# Design review: a minibinder against an archaeal HEPN domain-containing protein

The target was a HEPN domain-containing protein from Archaea.

Target sequence: MEDIIKEKISADHLLYVSLKYTKTCDVILNLISRWKSLIETAFDSLLREGVERGFVPHKPISPKQRIEFIKKYYSKYPQIQEVIPLYIFFKRIPDLEKSREGEFRKNVNLKVYEKNKETNINMEKLGEYAEIINEFVAATKEILYNKR

Starting binder sequence: SNKRNQLKSEEAWLEYLAIERYYIGHFAQDIQALVRILQRLQRALKKAKKDGDKKKAKETQEIIKGAKIAIRKTVIAKNKVIKELEELL

Here is the predicted structure of the unmutated complex.
Amino acid sequence: MEDIIKEKISADHLLYVSLKYTKTCDVILNLISRWKSLIETAFDSLLREGVERGFVPHKPISPKQRIEFIKKYYSKYPQIQEVIPLYIFFKRIPDLEKSREGEFRKNVNLKVYEKNKETNINMEKLGEYAEIINEFVAATKEILYNKR
Amino acid sequence: SNKRNQLKSEEAWLEYLAIERYYIGHFAQDIQALVRILQRLQRALKKAKKDGDKKKAKETQEIIKGAKIAIRKTVIAKNKVIKELEELL
């Protein structure tokens, strides 16, 4: 849990300090990478806890199985389930076509292209992602500290 | 004996140090990225001044001020984590 909290503080610094003052797509990309790492750290902690408590059969053997186990064994936690499509998206971003708009202004926007879909990762979208991350971290904290 | 208890405590201690070094590394990476942004802006400022574009020079100077603030705040954040680590040592 300590590592998850430190990742959260690090991501918040990127969002509320680095991005606030520079408004660049480079910082947006760094923030997405930091959130991806946070989610991975949290998933590993959740599955380790599930193995210890006996409702997860074993540690996942692959990144794909890690996602499958989170889907299956944490299905009753909407805050954890909601982060899964965001995590999958964040994993793909480095390999997707991207364009940059409005850098150094509050309308900064990282456009991401995936087949026929266009996603605008602007300040509003990042706020929405941050809220999903906040709820995910809170739920993870409750699970890890509430030893059932 | 204290050796037995220290060994178990040392394993937890080493794990905590690894987390702190990873966390310090995040701020170091962030600073490097911000410095590259600042360097890009400083080159844009020189070009705007050479071209006589006073409006672009003024706009670029304001953005440079923001980048320097971000760097200062990130250095302060990194130094705070380093100080916390030094207090544990």
């Amino acid at each position: 849990m300590e590592d998850i909290i430190k990742e959260k503080i690090s991501a918040d610094h990127l969002l509320y300090v680095s991005l606030k003052y520079t408004k660049t797509c480079d910082v947006i990309l760094n923030l997405i990478s930091r959130w991806k790492s946070l989610i991975e750290t949290a998933f590993d902690s959740l599955l380790r806890e599930g193995v210890e408590r006996g409702f997860v059969p074993h540690k996942p053997i692959s990144p794909k199985q890690r996602i499958e186990f989170i889907k299956k064994y944490y299905s009753k936690y909407p805050q954890i389930q909601e982060v899964i499509p965001l995590y999958i998206f964040f994993k793909r971003i480095p390999d997707l076509e991207k364009s940059r708009e409005g850098e150094f202004r509050k309308n900064v926007n990282l456009k991401v292209y995936e087949k026929n879909k266009e996603t605008n990762i602007n300040m509003e979208k990042l706020g929405e992602y941050a809220e999903i991350i906040n709820e995910f971290v809170a739920a993870t904290k409750e699970i890890l500290y509430n030893k059932r | 004996s204290n050796k037995r208890n220290q060994l178990k405590s040392e394993e937890a201690w080493l794990e905590y140090l690894a987390i702190e070094r990873y966390y310090i590394g995040h701020f170091a990476q962030d600073i490097q990225a911000l410095v590259r942004i600042l360097q890009r802006l400083q080159r844009a400022l020189k070009k705007a001044k050479k071209d006589g574009d006073k409006k672009k020079a003024k706009e670029t100077q304001e953005i440079i001020k923001g980048a320097k603030i971000a760097i200062r705040k990130t250095v302060i954040a990194k130094n705070k984590v380093i100080k916390e680590l030094e207090e544990l040592l």

All structures here were computer models, and every effect on binding was predicted from them rather than measured.

## 1. R40Q and K73T

The predicted effect of R40Q with K73T was, in short, far worse. In the starting template, Arg40 on binder helix 2 formed salt bridges with target Asp26 and Glu103, while Lys73 on helix 3 lay against target Val17 and Tyr21. The substitutions removed both charges and shortened both side chains. The variant could not be placed reliably on the target, and neither substitution could be blamed alone.

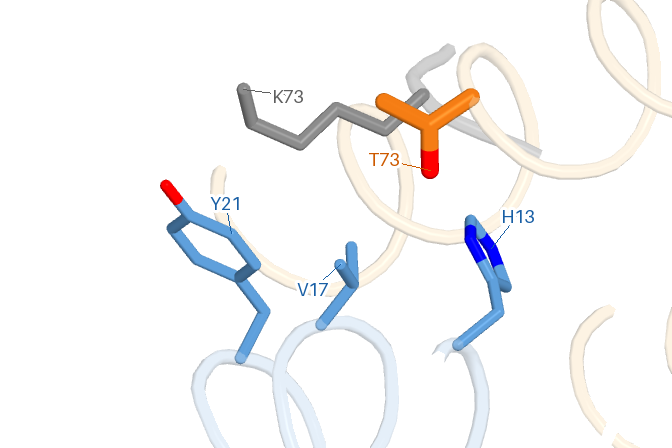
K73T near target His13, Val17 and Tyr21, with the old side chain in gray, the new one in orange and target residues in blue. Dashes in these pictures mark polar contacts in a single prediction; the description keeps to bonds found in a majority of the models.

## 2. D30S and I37L

With D30S and I37L in place, the modelled binder appeared to fall far short of the template. Binder Asp30 had touched target Leu14 and paired with target Arg34, and binder Ile37 had rested on target Thr24. Serine cannot supply a salt bridge, and leucine branches differently from isoleucine. Either could have mattered, but no dependable binding mode emerged to distinguish them.

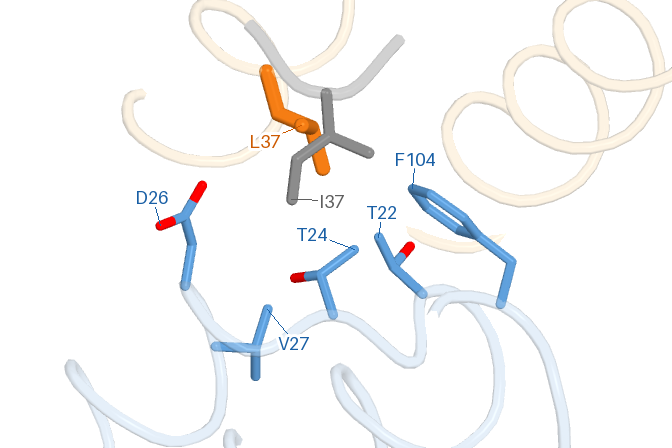
I37L among target Thr22, Thr24, Asp26, Val27 and Phe104.

## 3. G66A

With G66A introduced, predicted affinity fell sharply. Gly66, on binder helix 3, had only grazed target Tyr21, yet adding a methyl group left the complex without a convincing arrangement. Glycine may have been useful because it left room for the target's ring.

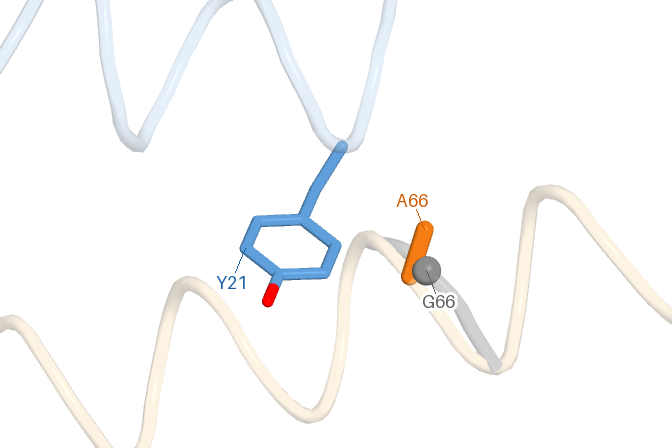
G66A beside target Tyr21, with the variant laid onto the template's pose.

## 4. I69T

The computed verdict on I69T was much worse. Binder Ile69 had also met target Tyr21, offering it a nonpolar surface. Threonine is smaller and more polar, so it probably covered the ring less well, although the variant's placement was too uncertain to confirm this.

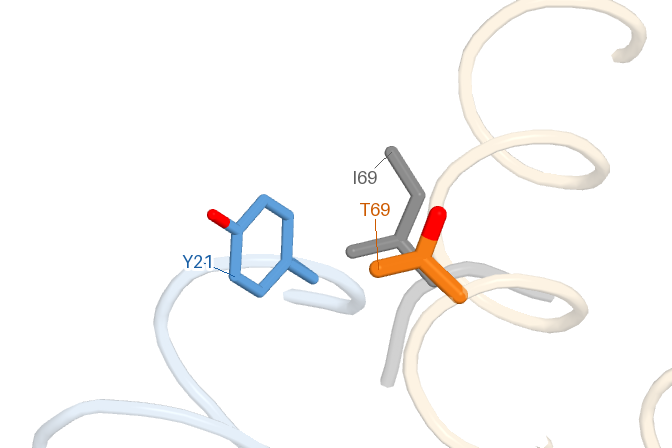
I69T beside target Tyr21, with the variant superimposed on the template's pose.

## 5. A70E

Carrying A70E, the binder was predicted to underperform the template by a wide margin. Its Ala70 had sat in light contact with target Val17, Ser18, Tyr21 and Thr22. Glutamate gave no trustworthy complex, plausibly because a larger, charged side chain did not fit so close to the target.

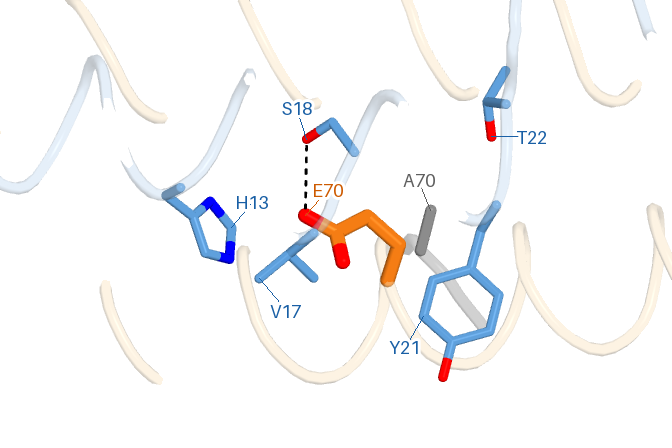
A70E facing target His13, Val17, Ser18, Tyr21 and Thr22.

## 6. R40K and A70I

After R40K and A70I, modelled affinity dropped steeply. Lysine preserved the charge that binder Arg40 presented to target Asp26 and Glu103, though with less reach, while isoleucine added branched bulk near target Tyr21. Crowding at binder position 70 would agree with step 5, but the substitutions came together and produced no reliable structure.

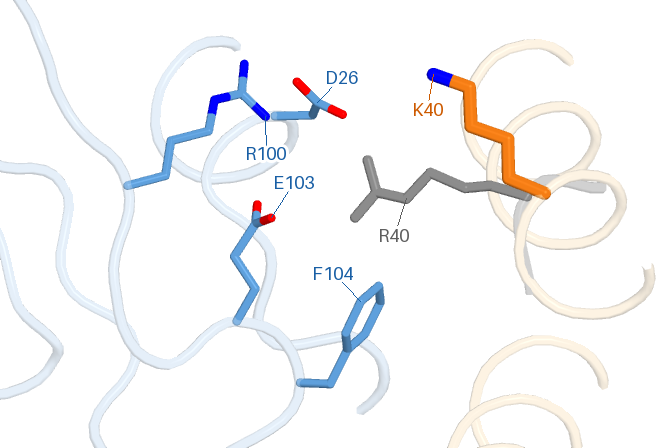
R40K near target Asp26, Arg100, Glu103 and Phe104, with the variant laid onto the template's pose.

## 7. D30N and I63V

Taken together, D30N and I63V were predicted to be far worse. Asparagine removed the charge with which binder Asp30 had engaged target Arg34, and valine trimmed the binder side chain lying on target Phe104. The variant's position on the target was unresolved, as was each substitution's share of the loss.

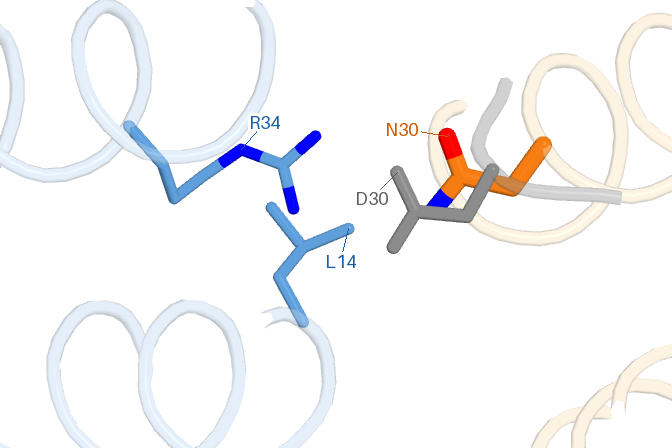
D30N near target Leu14 and Arg34, with the variant superimposed on the template's pose.

## 8. I63H

With I63H in place, the binder was predicted to outbind the template. Both the old isoleucine and the new histidine, on binder helix 3, leaned against target Phe104. A flat imidazole ring may have suited that aromatic neighbour better, but the contacts alone did not explain the gain. This variant became the template.

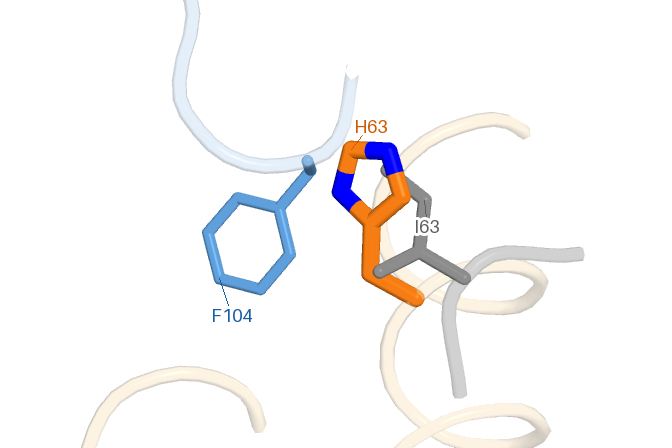
I63H next to target Phe104.

## 9. R40I and T74H

With R40I and T74H introduced, computed affinity fell a long way. Binder Ile40 had no lasting target contact where arginine had paired with target Asp26. Binder His74 still touched target His13, but exchanged threonine's hydrogen bond to that residue for one to target Ser18. The new bond evidently did not compensate, and the cost could not be assigned to either substitution.

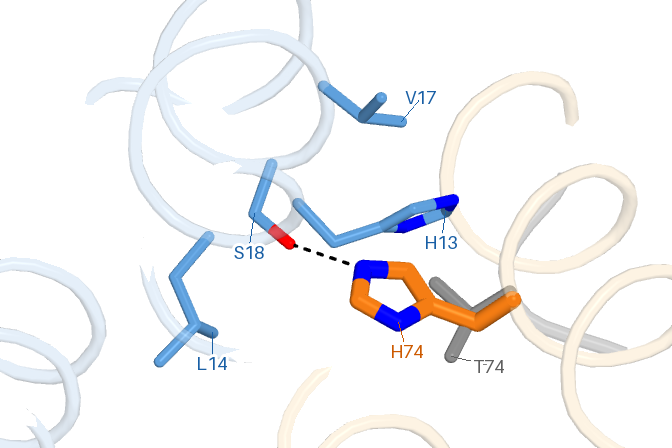
T74H among target His13, Leu14, Val17 and Ser18.

## 10. A70L

In brief, A70L came out far worse in the prediction. Binder Ala70 had brushed target Ser18, Tyr21 and Thr22, and with leucine there was no credible docking. Leucine is uncharged, so charge alone could not account for the losses at this position. Glutamate, isoleucine and leucine all added bulk, making limited space the simplest inference.

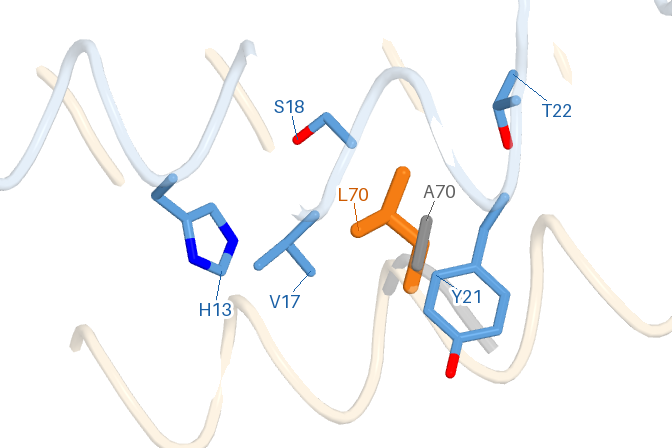
A70L facing target His13, Val17, Ser18, Tyr21 and Thr22.

## 11. K73S

With K73S, the modelled binder appeared weaker than the template. The long side chain of binder Lys73 had lain across target Val17 and Tyr21, whereas serine only skimmed target His13 and Val17. Binder Thr74 also lost its packing against target His13.

Helix 2 gained contacts, including a salt bridge from binder Arg40 to target Glu103, but these did not offset the loss. Lysine's value here probably lay in its hydrocarbon stem.

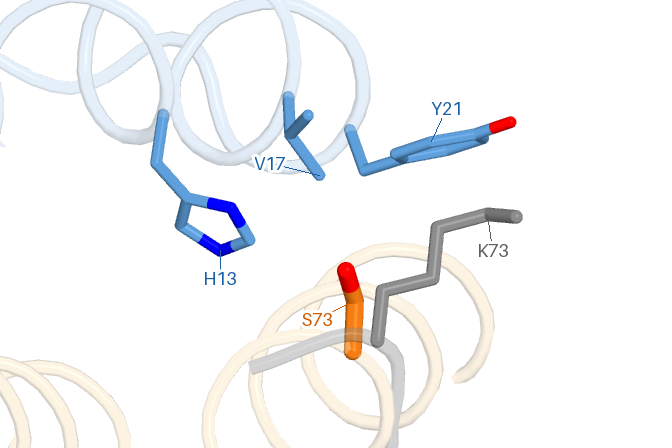
K73S near target His13, Val17 and Tyr21.

## 12. L34D

Predicted affinity declined with L34D. Leu34, on binder helix 2, had been seated against target Thr22, while aspartate made only glancing contact with target Ser18, Thr22 and Val27. The short carboxylate probably gave up packing without gaining a polar partner in return.

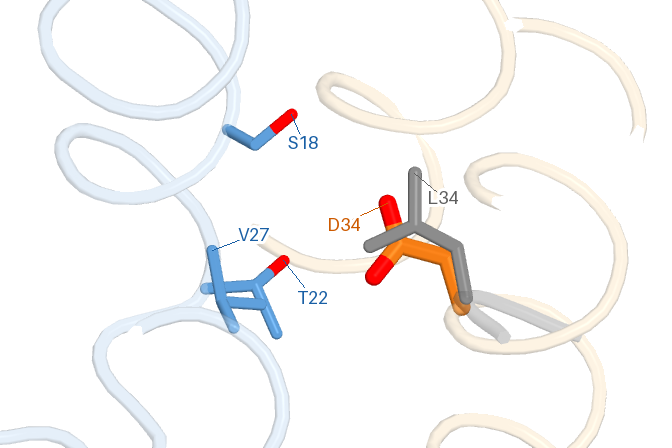
L34D near target Ser18, Thr22 and Val27.

## 13. F27H and D30N

The prediction for F27H with D30N was, simply put, much worse. Binder Phe27 had covered target His13, but histidine held no consistent contact. Binder Asn30 hydrogen-bonded to target Ser18 in place of aspartate's contacts with target Leu14 and Arg34. Further along the helix, binder Ile19 and Tyr23 lost their packing against target Asp3 and Ser10, respectively.

Every replacement of Asp30 had accompanied a large loss, which suggested that its salt bridge mattered, although none was tested alone.

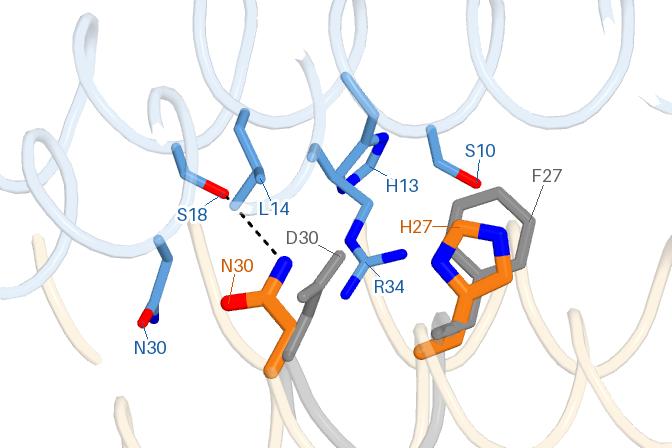
D30N and F27H with target Ser10, His13, Leu14, Ser18, Asn30 and Arg34.

## 14. A33V

With A33V in place, the binder was predicted to bind more tightly than the template. Ala33, on binder helix 2, had scarcely reached target Asn30, whereas valine made packing contact with target Asp26. Its extra methyl groups seemed to fill spare room at the interface. The new template carried both A33V and I63H.

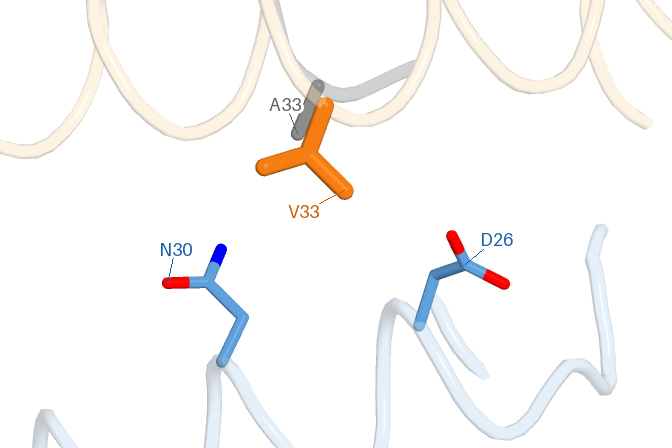
A33V beside target Asp26 and Asn30.

## 15. L34Y

Once L34Y was introduced, expected affinity fell heavily. Tyrosine kept leucine's contact with target Thr22, extended to target Ser18 and Val27, and hydrogen-bonded to that serine. Elsewhere, however, binder Ile37 lost contact with target Thr22, and binder Thr74 lost its hydrogen bond to target His13. The large ring may have made its local contacts at the expense of the fit of both helices.

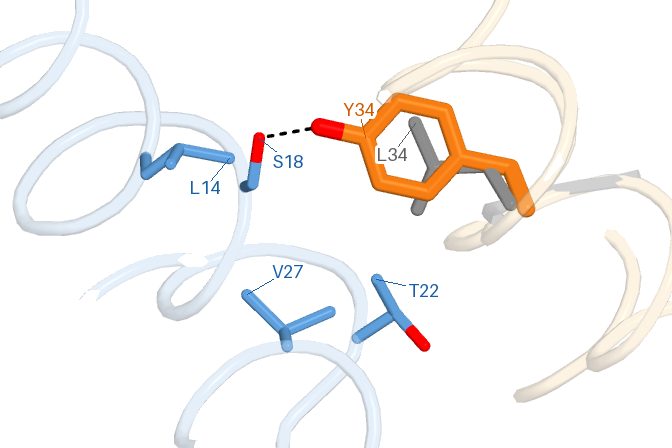
L34Y among target Leu14, Ser18, Thr22 and Val27.

## 16. Y23D and R40H

The computed result for Y23D with R40H was far worse. Binder Tyr23 had spread over target Lys6, Ile9 and Ser10, while aspartate reached only Lys6, albeit with a salt bridge. Binder His40 kept neither of arginine's salt bridges to target Asp26 and Glu103, and found no stable alternative. Losing the tyrosine's broad surface was a plausible cause, but this step did not isolate it.

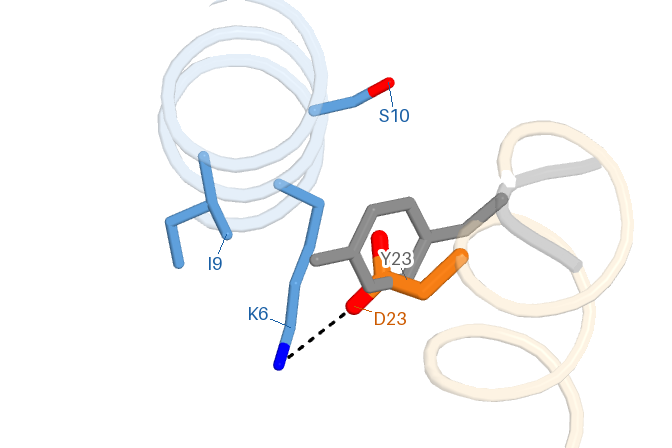
Y23D near target Lys6, Ile9 and Ser10.

## 17. Y22K and L34E

With Y22K and L34E in place, the modelled binder appeared to outbind the template. Binder Lys22 kept tyrosine's hydrogen bond to target Ser37, added another to target Thr41 and formed a salt bridge with target Glu7. Binder Glu34 both touched and hydrogen-bonded to target Thr22, perhaps because it had more reach than aspartate without the bulk of tyrosine.

Nearby, binder His26 gained a hydrogen bond to target Arg34, and binder Gln29 and Val33 engaged target Asn30, though binder Ile37 left target Thr22. Neither substitution could take sole credit, and both passed into the template.

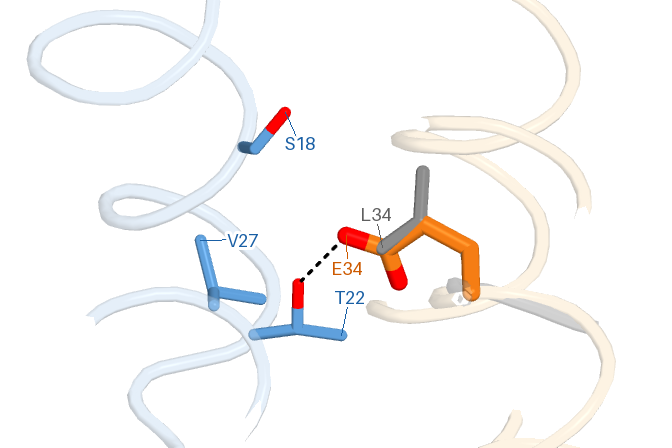
L34E near target Ser18, Thr22 and Val27.

## 18. R40F

With R40F introduced, predicted affinity held roughly steady, and the template kept arginine. Phenylalanine gave up the salt bridges to target Asp26 and Glu103 and only lightly touched target Phe104. It also removed a positive charge close to target Arg100, so lost attraction and relieved repulsion may have balanced. This result pointed towards the accompanying substitutions in steps 1, 6, 9 and 16, without proving the other Arg40 replacements harmless.

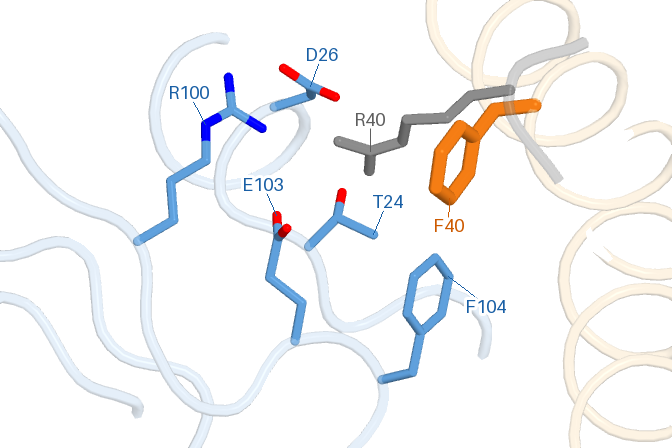
R40F among target Thr24, Asp26, Arg100, Glu103 and Phe104.

## The resulting design

The best design in the series came from step 17. It carried Y22K, A33V, L34E and I63H, was predicted to bind far better than the start, and had a confidently modelled interface.

Final binder sequence: SNKRNQLKSEEAWLEYLAIERKYIGHFAQDIQVEVRILQRLQRALKKAKKDGDKKKAKETQEHIKGAKIAIRKTVIAKNKVIKELEELL

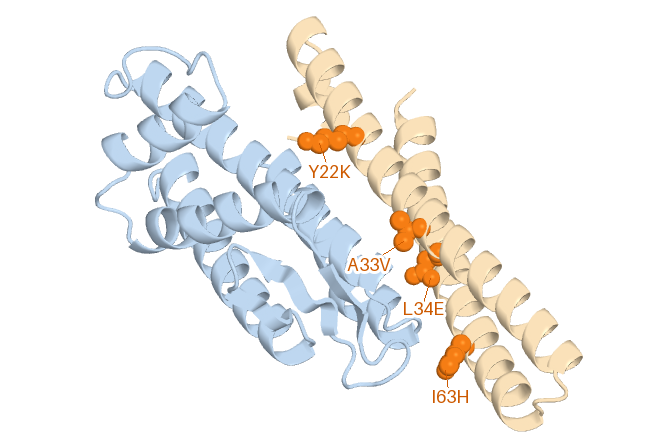
The whole final complex, with the target in pale blue, the binder in pale orange and the side chains that differ from the start as orange spheres.

## What this target wants from a binder

Along binder helix 2, the predictions favored complementary charges interspersed with packing residues. Lys22 faced target Glu7 and Asp30 faced target Arg34, while the rings of binder Tyr23 and Phe27 covered target Lys6, Ser10 and His13. These preferences rested on contacts and paired substitutions. Valine was directly favored over alanine at binder position 33. Position 34 appeared to need a medium-length side chain that reached target Thr22, with leucine or glutamate accommodated and aspartate or tyrosine disfavored. Position 40 accepted phenylalanine about as well as arginine.

On binder helix 3, the predictions favored His63 against target Phe104 and a close fit around target Tyr21, with small residues at 66 and 70, nonpolar Ile69 and the long stem of Lys73. Binder Thr74's hydrogen bond to target His13 also seemed worth preserving. The models argued against enlarging binder Gly66 or Ala70, shortening Ile69 or Lys73 to small polar residues and, less directly, neutralizing Asp30.